# Reshaping an antibody interface with glycine cleavage system H protein

The starting design is an antibody Fv set against a bacterial glycine cleavage system H protein. Every structure and binding outcome here is computed, and none has been measured experimentally.

Target: MSITEKILCSKSHEFLLDNGDNTFTIGLTDYAVEQLGDIVFLELPEVDTEYKKGETFATIESVKAASEIYMPISGKIIEINEEAVDSPEILNEDSYEKGWLVKIEATGDAANEQNDLLEYEDYKEELE

Starting Fv: VH: QVQLQQWGAGLLKPSETLSLTCAVYGGSLRGDTNSWIRQPPGKGLEWIGEIDSSGWTIYNPSLKSRVTMSVDTSKNQFSLKVSSVTAADTAVYFCARHFILSGYMDVWGKGTTVTVSS VL: QSVLTQPPSASGTPGQRVSISCSGSSSNIGANMVWWYQQLPGTAPKLLIFLNKKRPSGVPDRFSGSKSGTSASLAISGLRSEDEADYYCAALEARDLSAVFGTGTKVTVL

Numbering is sequential along each chain. In CDR-H3, VH Ile100 and Leu101 settle against target His13 and the helix spanning Tyr31 to Leu36. VH Trp56 reaches target Lys11 and Glu126, while the VL loops cover target Gly54 to Thr56 and the strand bearing Ala66, Glu68 and Tyr70. Each variant is compared with the baseline, the best design so far.

## 1. VL Ala31Asn

With VL Ala31Asn, the Fv is predicted to bind more loosely. Asparagine keeps alanine's contact with target Glu55 and backbone hydrogen bond to Thr56, and adds a hydrogen bond to Glu55. However, VH Ile100 loses target His13 and Tyr31, which may outweigh the gains. Alanine stays.

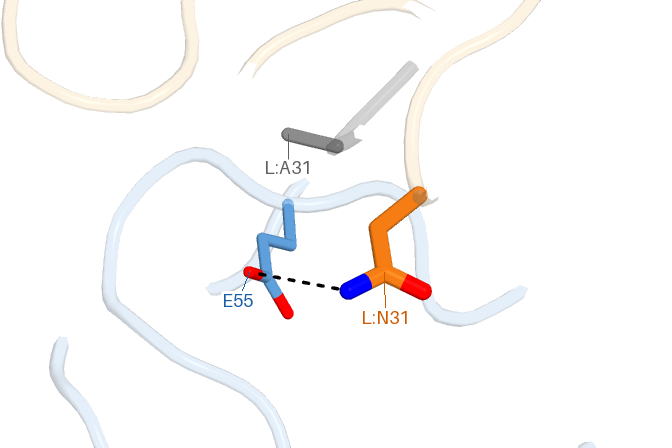
VL Ala31Asn beside target Glu55, with the old side chain gray, the new one orange and the target blue. In every panel, a dashed line is a polar contact in that particular model; only those that persist from model to model count as bonds in the text.

## 2. VL Leu51Met

VL Leu51Met is expected to leave the Fv better able to bind. This CDR-L2 position keeps target Ala66 and exchanges Glu68 for Thr59. The flexible, unbranched methionine may follow the strand surface more comfortably, and it enters the baseline.

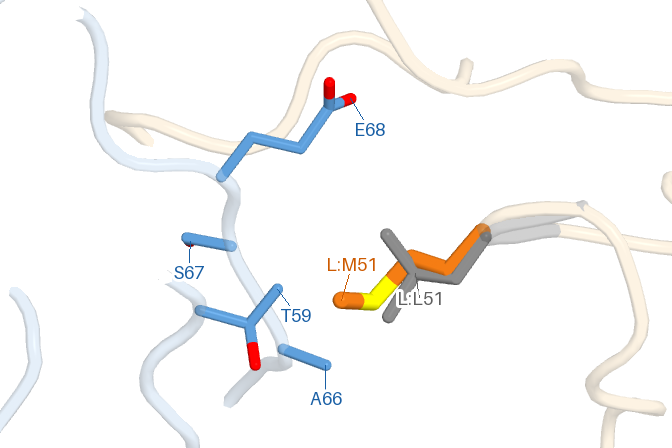
VL Leu51Met with target Thr59, Ala66, Ser67 and Glu68.

## 3. VH Leu101Asp

Predicted binding after VH Leu101Asp is far weaker. Leucine nestles against target His13, Leu28 and Leu36, whereas the aspartate variant cannot be placed reliably on the target. Burying a charge in this largely nonpolar patch is probably costly, and leucine remains.

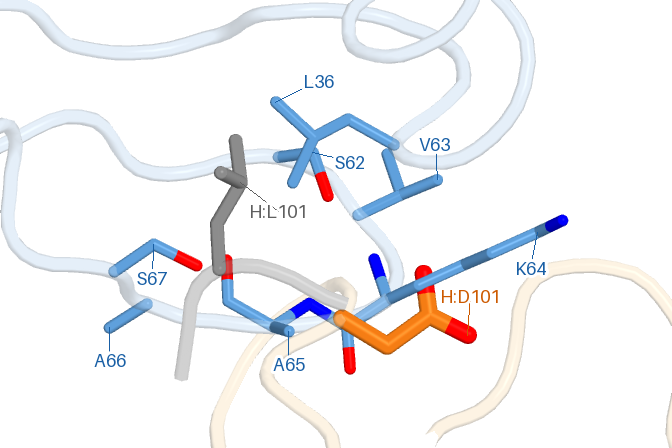
VH Leu101Asp superimposed on the baseline pose, near target Leu36 and Ser62 to Ser67.

## 4. VH Gly103Pro

With VH Gly103Pro, the modeled Fv binds more tightly. Glycine has no consistent target contact, and proline only grazes target Glu68 and Tyr70. Target Ser67 gains a hydrogen bond from VH Ser102 and contact with VL Met51, although VL Met33 loses its backbone bond to target Glu68. Proline restricts the backbone, so it may help by shaping CDR-H3. It is carried forward.

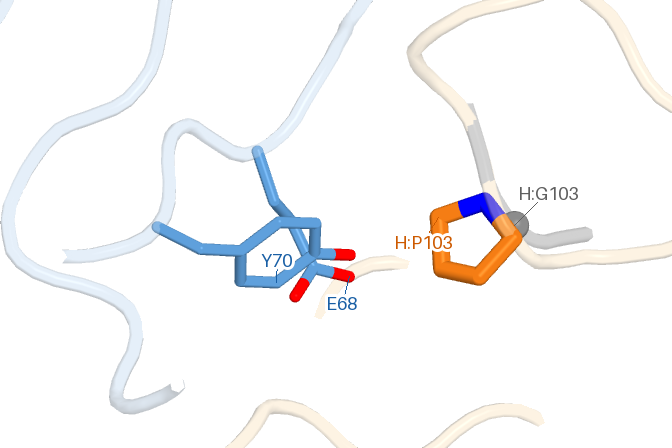
VH Gly103Pro near target Glu68 and Tyr70.

## 5. VH Phe99Tyr

VH Phe99Tyr is predicted to leave the Fv about as able to bind. Both rings rest on target Lys64 and Ala65. Target Leu36 loses VH positions 99 and 101 but picks up VH Ile100, and backbone hydrogen bonds appear elsewhere. Gains and losses seem to cancel, so phenylalanine stays.

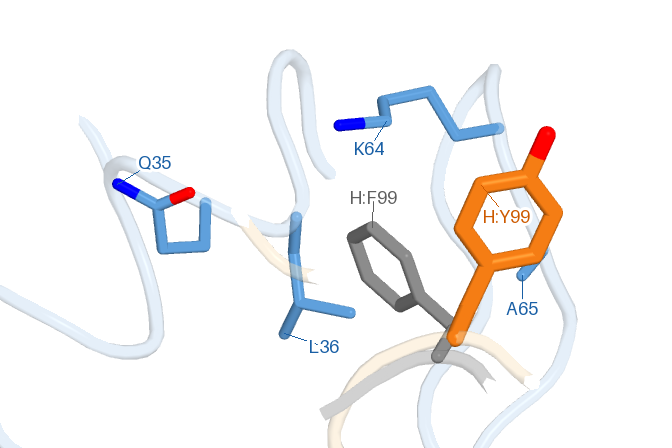
VH Phe99Tyr with target Gln35, Leu36, Lys64 and Ala65.

## 6. VH Ser54Gly

Computed binding after VH Ser54Gly is stronger. Serine contacts target Glu126 and Leu127 and hydrogen-bonds to the Glu126 backbone, while glycine merely brushes this C-terminal stretch. Those local losses do not explain the improvement. Glycine may let CDR-H2 settle differently, since VH Ile58 now meets target Lys11. The mutation is kept.

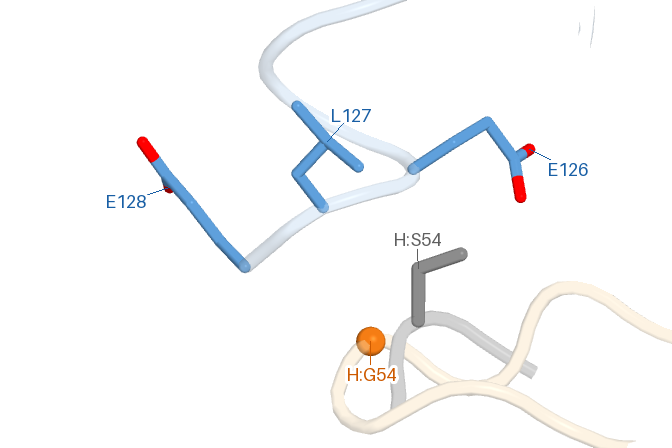
VH Ser54Gly beside target Glu126, Leu127 and Glu128.

## 7. VL Met33Leu and VL Met51Leu

With VL Met33Leu and VL Met51Leu together, the Fv is expected to bind more loosely. Both methionines touch target Thr59, and neither leucine does. VL Leu33 lies against target Thr56 and Glu68, while VL Leu51 gives up target Ala66 and meets Glu68. This fits the earlier preference for methionine at VL 51, but leaves the effect at VL 33 unresolved. Both methionines remain.

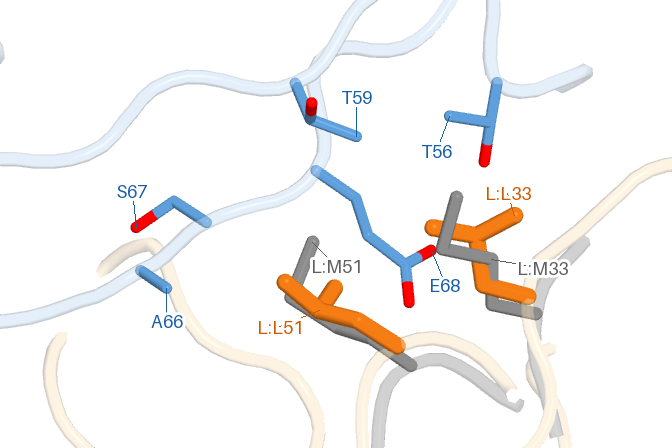
VL Met33Leu and Met51Leu with target Thr56, Thr59, Ala66 and Glu68.

## 8. VH Ile100Val and VL Phe50Trp

Combining VH Ile100Val with VL Phe50Trp is predicted to leave the Fv less able to bind. The shorter valine keeps target His13 and Gln35 but loses Tyr31. At VL 50, a framework position, either ring only skims target Ala66. Reduced helix contact is a plausible cause, though the mutations are not separated. Neither is kept.

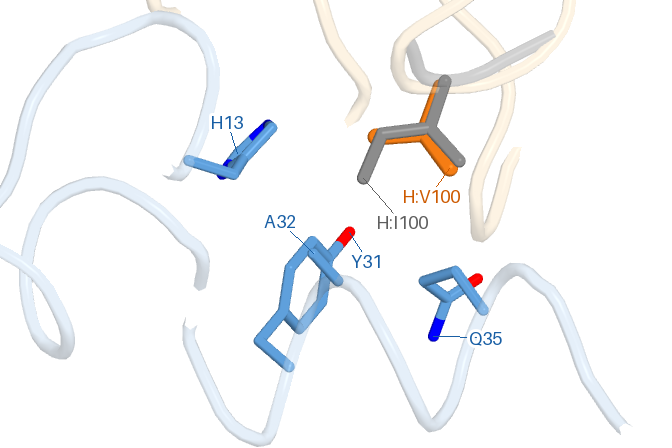
VH Ile100Val with target His13, Tyr31, Ala32 and Gln35.

## 9. VH Asn34Trp and VH Tyr104Trp

Modeled binding after VH Asn34Trp and VH Tyr104Trp is stronger. VH 34 has no persistent target contact before or after. At VH 104, tyrosine's hydrogen bond to the target Ala66 backbone gives way to tryptophan lying against Glu68. New hydrogen bonds also join VH Gly31 to target Tyr31 and VH Ser53 to target Leu127. Either mutation could be responsible, and both enter the baseline.

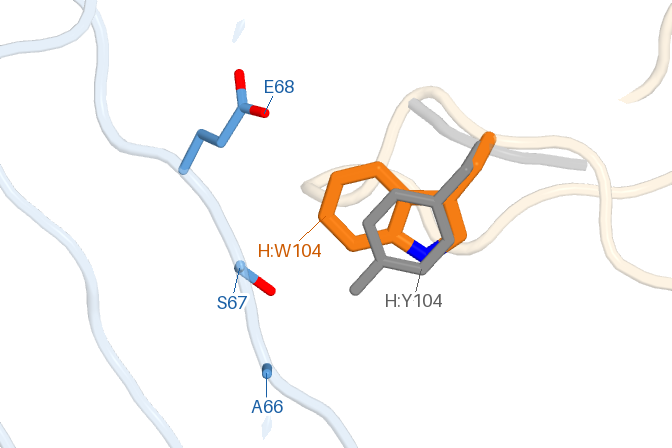
VH Tyr104Trp beside target Ala66, Ser67 and Glu68.

## 10. VH Leu101Phe

With VH Leu101Phe, the Fv is predicted to hold the target more loosely. Phenylalanine still meets target His13, Ala32 and Leu36, but loses the backbone hydrogen bond that leucine now makes with Glu68. CDR-H1 also loses its contacts with target Tyr31. The ring may be too bulky for the loop to seat fully, and leucine stays.

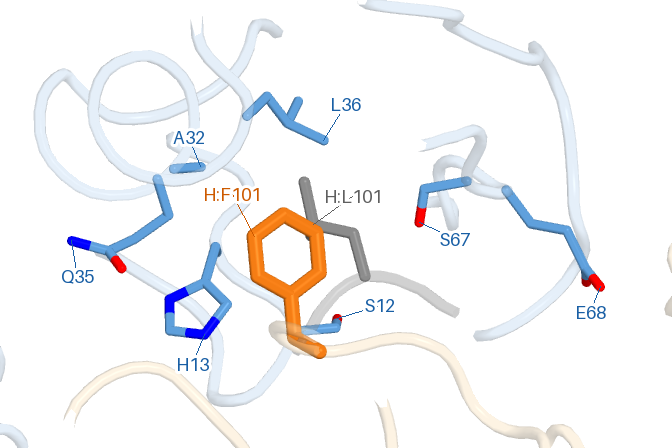
VH Leu101Phe among target His13, Ala32, Leu36 and Glu68.

## 11. VH Trp104Met

VH Trp104Met is expected to leave the Fv far less able to bind. Methionine loses tryptophan's contact with target Glu68 and scarcely reaches Ala66. Although VH Ile100 gains contacts, CDR-H1 releases target Tyr31, and the salt bridge from VH Asp52 to target Lys11 disappears. A broad aromatic ring here may brace the wider interface. Tryptophan is retained.

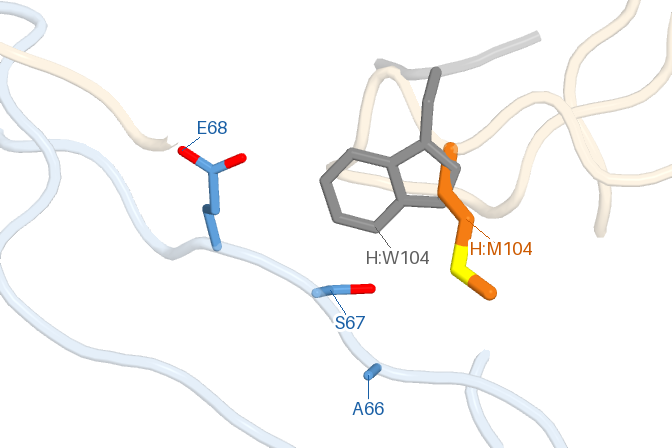
VH Trp104Met near target Ala66, Ser67 and Glu68.

## 12. VL Asn32His

Predicted binding after VL Asn32His is much weaker. Histidine preserves the hydrogen bonds to the target Gly54 backbone and Thr56 side chain, along with the Tyr70 contact, but loses the bond to the Thr56 backbone. VH Ser53 also loses its bond to target Leu127. Asparagine's compact amide probably matches the target loop in a way the ring cannot, and it stays.

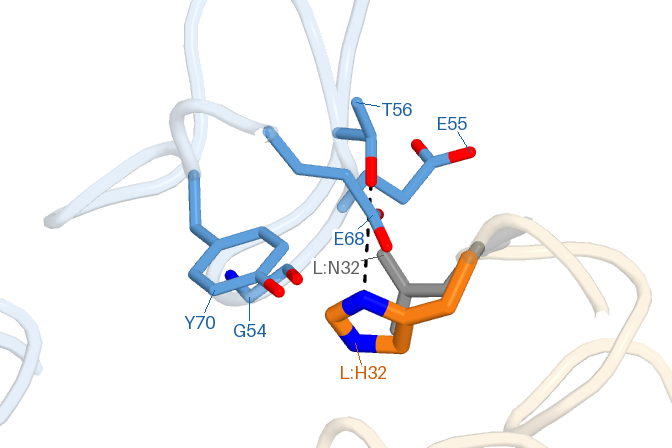
VL Asn32His with target Gly54, Thr56 and Tyr70.

## 13. VH Leu101Trp

With VH Leu101Trp, the modeled Fv binds more loosely. Tryptophan keeps target His13, Ala32 and Leu36 and adds a hydrogen bond to Ser67. As with phenylalanine, however, this position's backbone bond to target Glu68 goes, along with the CDR-H1 contacts to target Tyr31. The salt bridge to target Lys11 is lost too. Excess bulk again seems likely, and leucine remains.

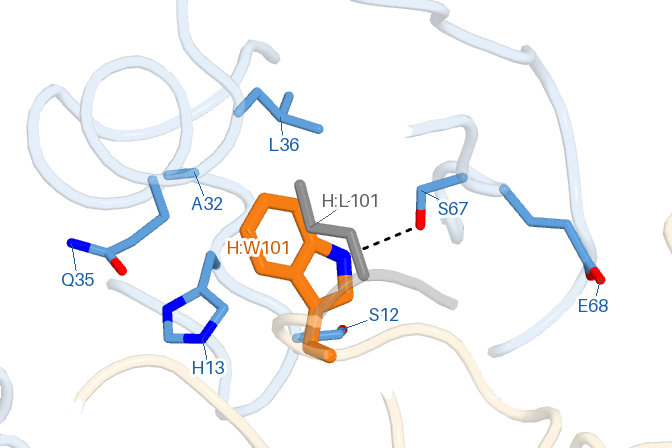
VH Leu101Trp among target His13, Ala32, Leu36, Ser67 and Glu68.

## 14. VL Ala94Ser

VL Ala94Ser is predicted to leave binding essentially unchanged. Both small residues sit against target Gly54, and the added hydroxyl finds no evident partner on the target. Alanine stays.

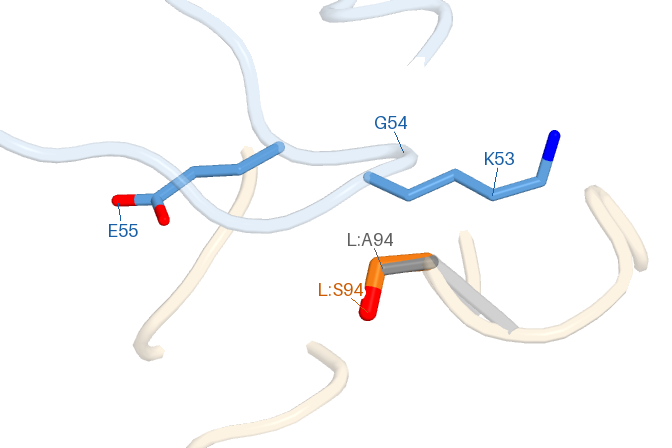
VL Ala94Ser beside target Lys53, Gly54 and Glu55.

## The resulting design

The best design carries VH Asn34Trp, Ser54Gly, Gly103Pro and Tyr104Trp with VL Leu51Met. It is predicted to bind far better than the starting Fv, through a confidently modeled interface.

Final Fv: VH: QVQLQQWGAGLLKPSETLSLTCAVYGGSLRGDTWSWIRQPPGKGLEWIGEIDSGGWTIYNPSLKSRVTMSVDTSKNQFSLKVSSVTAADTAVYFCARHFILSPWMDVWGKGTTVTVSS VL: QSVLTQPPSASGTPGQRVSISCSGSSSNIGANMVWWYQQLPGTAPKLLIFMNKKRPSGVPDRFSGSKSGTSASLAISGLRSEDEADYYCAALEARDLSAVFGTGTKVTVL

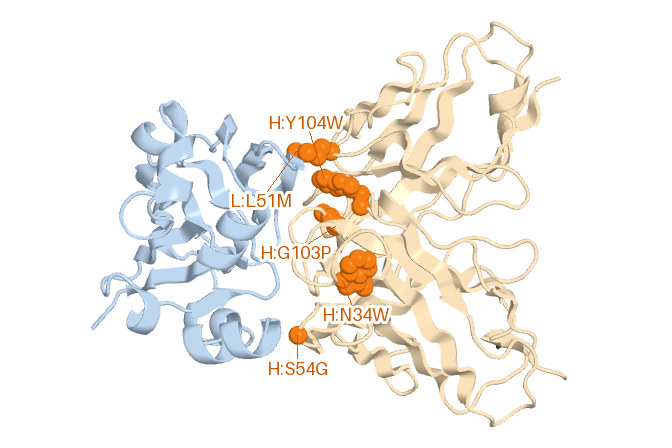
The final complex, with the target pale blue, the Fv pale orange and the mutated side chains as orange spheres.

## What this target wants

The predictions favor a nonpolar CDR-H3 center, with VH Phe99, Ile100 and Leu101 gathered on the target helix and the latter two reaching His13. Tyrosine is tolerated at VH 99, but VH 101 prefers leucine to either aspartate or a large ring. VH 104 favors tryptophan against target Glu68, with methionine a costly substitute. Proline at VH 103 and glycine at VH 54 help despite little direct contact, perhaps through loop shape, while VH Asp52, Trp56 and Ile58 surround target Lys11.

In VL, the models favor Asn32 hydrogen-bonding to the target Gly54 to Thr56 loop, alanine at 31, and methionines at 33 and 51 against target Thr59, though only Met51 is tested alone. VL 94 accepts alanine or serine. The predictions argue against histidine at VL 32, and against adding a local hydrogen bond at the expense of established contacts with target Tyr31.